# Mutating a nanobody against an antibiotic biosynthesis monooxygenase

The target was an antibiotic biosynthesis monooxygenase from Propionibacteriaceae.

Target sequence: MSYQVIAQYRARPDTADQVAELLPRLAAASRTEAGCQAYTVNRDLEDTARFVIVETYRTAEDLATHRETEHFNEIAVGQIIPLLAHREVSAGQLDPV

Starting nanobody, numbered sequentially along the chain: QVQLVESGGGLVQPGGSLRLSCAASGSIISLSSMGWYRQAPGKQRELVAHITIGGRILYADSVKGRFTISRDNAKNTVYLQMNSLKPEDTAVYYCNEESAKLVNARTNGYRLYSSWGQGTQVTVSS

Backbone model:
Amino acid sequence: MSYQVIAQYRARPDTADQVAELLPRLAAASRTEAGCQAYTVNRDLEDTARFVIVETYRTAEDLATHRETEHFNEIAVGQIIPLLAHREVSAGQLDPV
Amino acid sequence: QVQLVESGGGLVQPGGSLRLSCAASGSIISLSSMGWYRQAPGKQRELVAHITIGGRILYADSVKGRFTISRDNAKNTVYLQMNSLKPEDTAVYYCNEESAKLVNARTNGYRLYSSWGQGTQVTVSS
């Protein structure tokens, strides 16, 4: 079983390109975590201030570890999140198919 | 409902100190990430200091070495000690709390909830 995160970000119009530049750095650093199975960043083609991040971890504990990392706190908390107008985050276990 | 009440703001001279407090109710701050943000007139809100559930601390570059975030779990209160204050620190300071709430027990599904205080004014002026 894996644990999925869906984060929905909306940058302000004047910060959208900055967010787009920072998110790949966060993704690359996040993929170095042993518990991170996937980390993809997606920019909305119609509302270019909107981003969807899909993350997969081995366990919910690995997600908790992710949020304690230096790269999450320096890049996400310190740089990306202050540039956002809105942020929604949901997480849960994926059902087997 | 989570409620956050900031206090400790005021008028201070450059070089002075203030200690802000954020008293929380309706949540347990040791199970939350907590932050201080500020917004000056005509400017966007910015992060000042953040403390994770695990106790990792982040400061904005503009306040490093001058400000200290801490929490007192017994009082369910987060503090911001502000030393060597400058006119550019003038802003309304907001406390923020984020915690995960179980929304689906079958999938261990969580949603992050974010709560904000009403703010406390800090003015640094000679």
């Amino acid at each position: 079983m894996s644990y999925q995160v869906i984060a929905q970000y909306r940058a302000r119009p004047d910060t959208a390109d900055q967010v787009a530049e920072l998110l790949p750095r966060l993704a690359a650093a996040s993929r170095t975590e042993a518990g991170c199975q996937a980390y993809t960043v997606n920019r909305d083609l119609e509302d270019t201030a909107r981003f969807v991040i899909v993350e997969t971890y081995r366990t919910a504990e690995d997600l908790a570890t992710h949020r304690e990392t230096e790269h999450f706190n320096e890049i996400a908390v310190g740089q990306i999140i202050p540039l956002l107008a809105h942020r929604e985050v949901s997480a849960g276990q994926l059902d087997p198919v | 409902q989570v409620q956050l009440v900031e206090s400790g703001g005021g008028l201070v001279q450059p070089g002075g100190s203030l200690r802000l407090s954020c008293a929380a109710s309706g949540s347990i701050i040791s199970l939350s990430s907590m932050g201080w943000y500020r917004q000056a007139p005509g400017k966007q809100r910015e992060l000042v200091a953040h403390i994770t559930i695990g106790g990792r601390i982040l400061y904005a570059d503009s306040v490093k070495g001058r400000f200290t975030i801490s929490r007192d779990n017994a009082k369910n209160t987060v503090y911001l000690q502000m030393n060597s204050l400058k006119p550019e620190d003038t802003a309304v300071y907001y406390c923020n709390e984020e915690s995960a709430k179980l929304v689906n027990a079958r999938t261990n599904g969580y949603r992050l909830y974010s709560s904000w205080g009403q703010g406390t004014q800090v003015t640094v002026s000679s």

Nothing was measured: all structures and effects on binding were predicted by a model.

## Step 1: p.Gly54Leu, p.Tyr110Phe and p.Arg111Asp

Against the starting design, the first reference, these mutations were predicted to be roughly neutral. In the binder's CDR2 loop, Leu54 kept a backbone hydrogen bond to target Glu68 and added packing there. In CDR3, Phe110 preserved backbone pairing with target Ala91, while Asp111 traded a salt bridge with target Glu88 for a hydrogen bond to Ser90. Gains and losses may have cancelled, and the reference stayed.

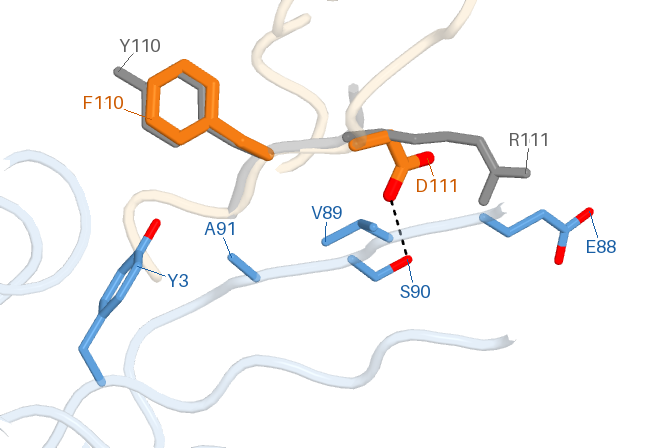
Binder p.Tyr110Phe and p.Arg111Asp near target Glu88, Ser90 and Ala91, with old side chains gray, new ones orange and target residues blue. These views use one predicted model apiece and draw its polar contacts as dashes; only those that persist from model to model count as bonds in the text.

## Step 2: p.Leu112Tyr

With p.Leu112Tyr, the binder was predicted to bind more tightly. Like leucine, this CDR3 tyrosine packed on target Arg67 and Val89 and paired with the Val89 backbone. Binder Glu98 also gained a salt bridge to Arg67, so the broad ring may have helped position that arginine. This became the reference.

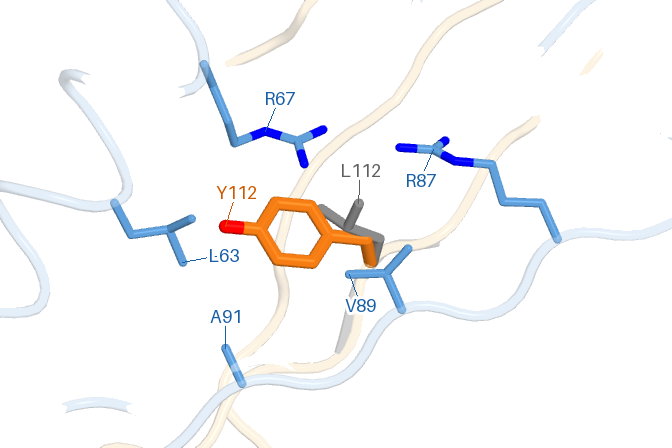
Binder p.Leu112Tyr beside target Arg67 and Val89.

## Step 3: p.Ile53Val, p.Tyr110Leu and p.Tyr112His

Following these mutations, the modelled complex was far less stable. Binder Val53 still only grazed target Glu68, and Leu110 kept its backbone bond. His112 retained tyrosine's contacts and added a hydrogen bond to target Arg67, but binder Glu98 lost its bridge to that arginine. That loss may have mattered, though no single mutation could be blamed. All three were dropped.

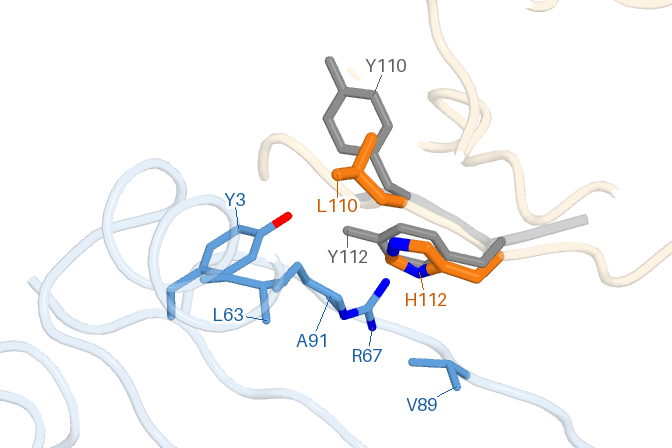
Binder p.Tyr112His and p.Tyr110Leu near target Arg67, Val89 and Ala91.

## Step 4: p.Tyr110Ile

With p.Tyr110Ile in place, the binder outperformed the reference in the prediction. Isoleucine kept the backbone bond to target Ala91 and added packing against it. Branched close to the backbone, isoleucine favors extended conformations, which plausibly suited pairing with a target strand. It was carried forward.

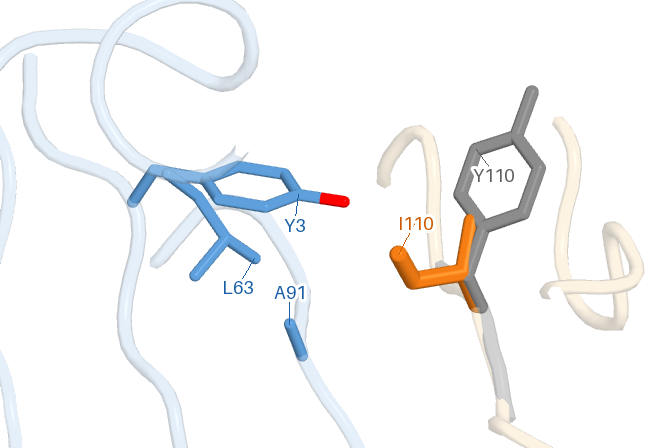
Binder p.Tyr110Ile beside target Tyr3, Leu63 and Ala91.

## Step 5: p.Ile53Glu

The p.Ile53Glu mutation left predicted affinity about unchanged. Both side chains at this CDR2 position barely reached target Glu68, perhaps explaining why a like charge was tolerated. Binder framework residues Tyr37, Gln44 and Arg45 gained hydrogen bonds, while Ile110 lost its packing on target Ala91. The reference stayed.

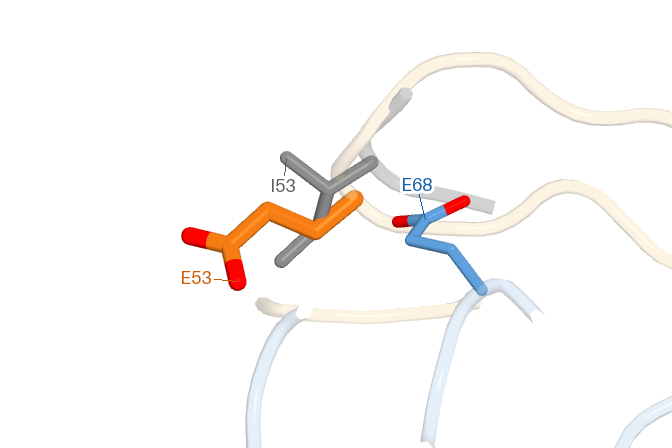
Binder p.Ile53Glu near target Glu68.

## Step 6: p.Ile53Phe

The p.Ile53Phe variant was a weaker predicted binder than the reference. The ring made no more contact with target Glu68 than isoleucine had, and binder Leu58 even gained packing on target Asn73. The contacts did not explain the decline, and the mutation was discarded.

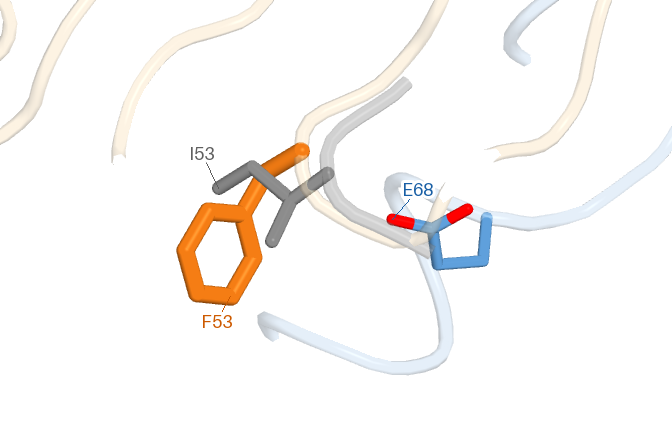
Binder p.Ile53Phe near target Glu68.

## Step 7: p.Glu98Ser

Against the reference, p.Glu98Ser was predicted to be far worse. This CDR3 glutamate had formed salt bridges with target Arg67 and Arg87, and the short, neutral serine scarcely reached either. New framework hydrogen bonds did not compensate, suggesting that the two arginines needed an acidic partner. Glu98 was retained.

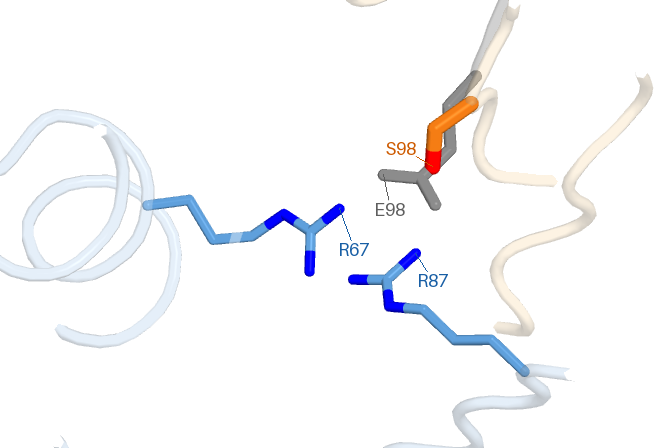
Binder p.Glu98Ser near target Arg67 and Arg87.

## Step 8: p.Thr107Ser

With p.Thr107Ser, the binder was expected to bind about as tightly. Both CDR3 residues paired with target Gln93 backbone to backbone, so threonine's extra methyl group apparently contributed little. The reference was unchanged.

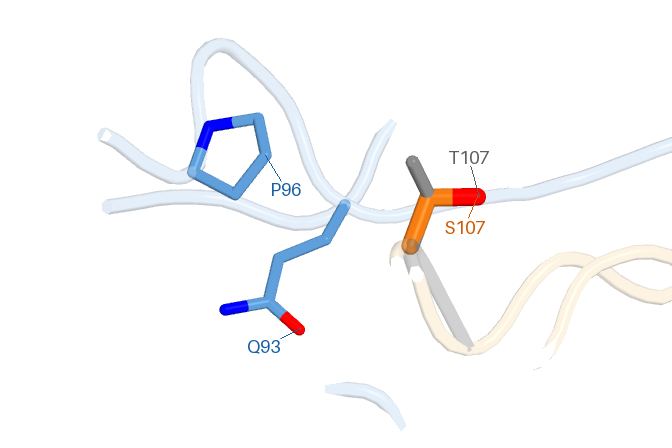
Binder p.Thr107Ser beside target Gln93 and Pro96.

## Step 9: p.Tyr112Phe

Following p.Tyr112Phe, the modelled complex was about equally stable. Phenylalanine kept tyrosine's contacts with target Arg67 and Val89 and also packed on Leu63. The ring therefore seemed to matter more than the hydroxyl. Tyr112 stayed.

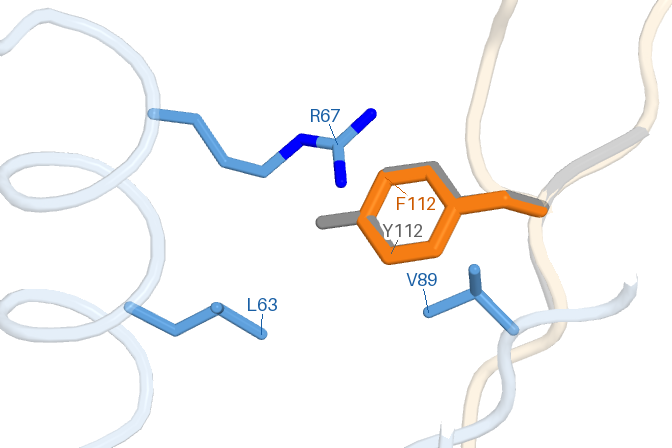
Binder p.Tyr112Phe among target Leu63, Arg67 and Val89.

## Step 10: p.Arg106Pro

With p.Arg106Pro in place, the binder fell far below the reference in the prediction. This CDR3 arginine had only brushed target Gln93, Pro96 and Val97, and proline made no lasting contact. The neighbors suffered more: binder Thr107 and Asn108 lost their hydrogen bonds to target Gln93 and Tyr3, and Ile110 its packing on target Ala91. Proline restricts the backbone and probably reshaped the loop. It was not kept.

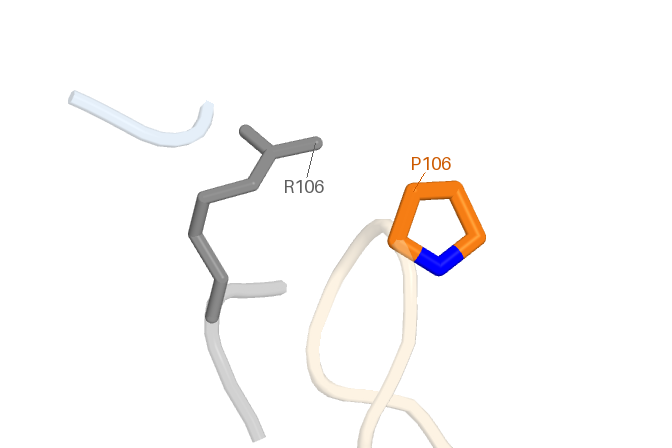
Binder p.Arg106Pro, with the old binder laid onto the new pose and no target residue close enough to draw.

## Step 11: p.Asn108Gly, p.Gly109Glu and p.Tyr112Lys

These CDR3 mutations severely compromised predicted affinity. Previously, binder Asn108 had bonded to and packed on target Tyr3, Gly109 had grazed target Ala91 and Gly92, and Tyr112 had rested on target Arg67 and Val89. The variant could not be placed reliably, leaving its contacts unknown. A lysine beside Arg67 might have been repelled, but the three effects could not be separated. None was kept.

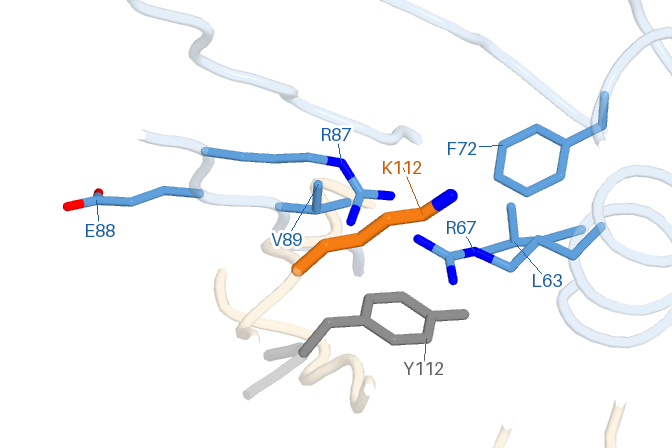
Binder p.Tyr112Lys, laid onto the earlier design's pose, near target Leu63, Arg67 and Val89.

## Step 12: p.Met34Ala, p.Ile53Glu and p.Ser114Met

This variant was a stronger predicted binder than the reference. Binder position 34, in CDR1, made no steady target contact before or after, and position 53 still only skimmed target Glu68. In CDR3, Ser114 had lacked a steady contact, whereas Met114 packed on target His86 and Arg87 and paired with the Arg87 backbone. Binder Tyr37 and Gln44 gained contacts, while Arg56 and Ile110 lost some packing.

Since p.Ile53Glu alone had been neutral, methionine's reach along the target strand was a plausible explanation, but it was never tested separately. All three mutations entered the reference.

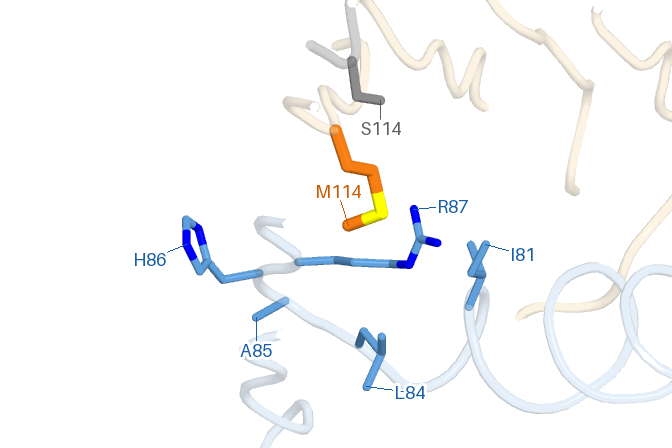
Binder p.Ser114Met beside target Ile81, His86 and Arg87.

## Step 13: p.His50Ser

Compared with the reference, p.His50Ser was predicted to be about equivalent. This CDR2 histidine had packed on target Val77, which serine hardly reached. Binder Leu58 gained packing on target Glu74, while binder Met114 and Trp116 lost hydrogen bonds to the target backbone. The contacts did not show why these losses cost so little. His50 stayed.

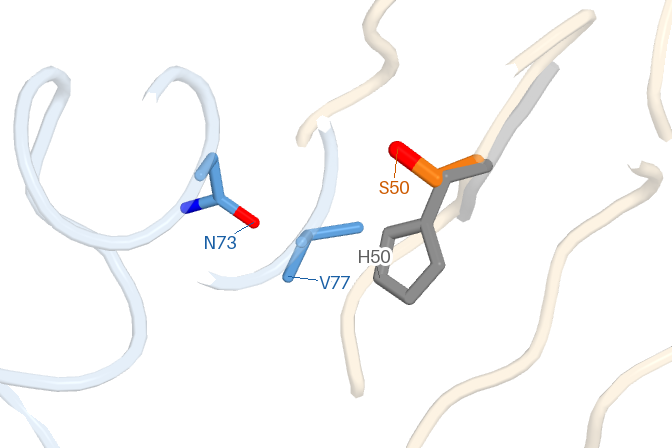
Binder p.His50Ser near target Asn73 and Val77.

## Step 14: p.Arg111Val

With p.Arg111Val, the binder was predicted to hold on about as tightly. Arginine had packed on target Glu88 and Ser90, with a salt bridge to the first and a hydrogen bond to the second. Valine kept only the Glu88 packing. As step 1 also suggested, the bridge seemed dispensable, perhaps because water competes well for such charges. Arg111 remained.

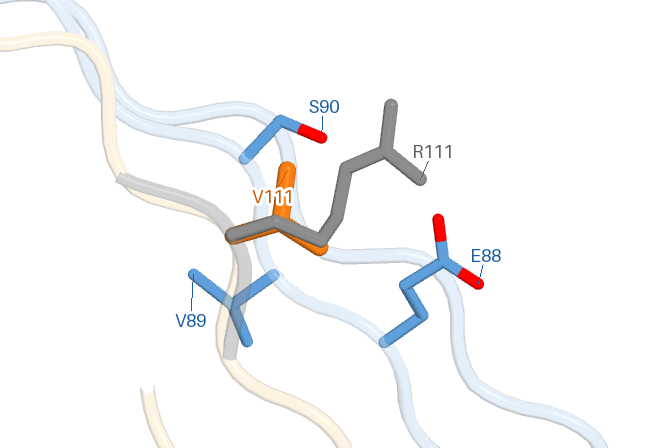
Binder p.Arg111Val beside target Glu88 and Ser90.

## Step 15: p.Arg56Leu

Following p.Arg56Leu, the computed stability of the complex was much the same. This CDR2 arginine had hydrogen-bonded to the backbone of target Glu68 and packed on Glu70, whereas leucine only grazed Glu68 and Asn73. Those arginine contacts apparently added little. The reference stayed.

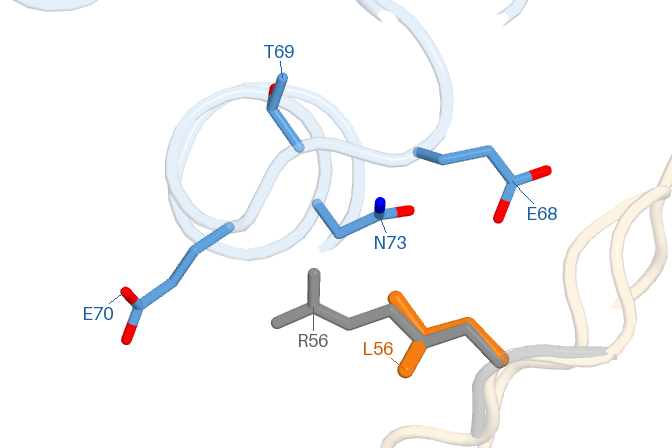
Binder p.Arg56Leu near target Glu68, Glu70 and Asn73.

## Step 16: p.Gly109Asn

With p.Gly109Asn in place, the binder roughly matched the reference in the prediction. Glycine had lightly touched target Ala91 and Gly92, and asparagine added only a slight contact with Gln93. The loop seemed not to require glycine here, but the mutation was not adopted.

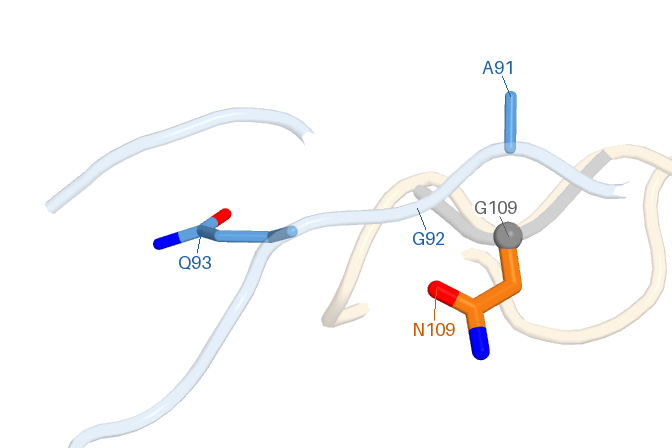
Binder p.Gly109Asn near target Ala91, Gly92 and Gln93.

## The final design

The best design came from step 12 and carried p.Met34Ala, p.Ile53Glu, p.Tyr110Ile, p.Leu112Tyr and p.Ser114Met. It was predicted to bind far better than the starting nanobody, with a confidently modelled interface.

Final sequence: QVQLVESGGGLVQPGGSLRLSCAASGSIISLSSAGWYRQAPGKQRELVAHITEGGRILYADSVKGRFTISRDNAKNTVYLQMNSLKPEDTAVYYCNEESAKLVNARTNGIRYYMSWGQGTQVTVSS

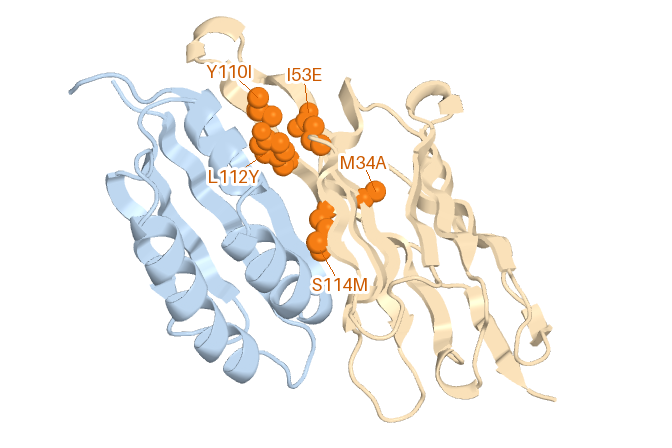
The final complex, with the target pale blue, the binder pale orange and side chains that differ from the start as orange spheres.

## What this target wants from a binder

The predictions favored a CDR3 running along the target strand from Arg87 to Gln93, paired backbone to backbone through binder positions 107, 110, 112 and 114. They favored an acid at binder position 98 for target Arg67 and Arg87, tyrosine or phenylalanine at 112 against target Arg67 and Val89, and isoleucine at 110. Methionine at 114 was supported only in combination.

Around this core, binder Thr52 and Gly54 bonded to target Glu68, and framework residues Tyr37, Leu47 and Trp116 covered the target helix from Val77 to Pro82, although their individual importance was not tested. Binder positions 50, 56, 107, 109 and 111 each tolerated a different side chain.

The predictions disfavored replacing binder Glu98 with a short neutral residue, proline at 106 and phenylalanine at 53. Histidine and lysine at 112 appeared only in combinations that fared badly, so they remained suspect rather than individually ruled out.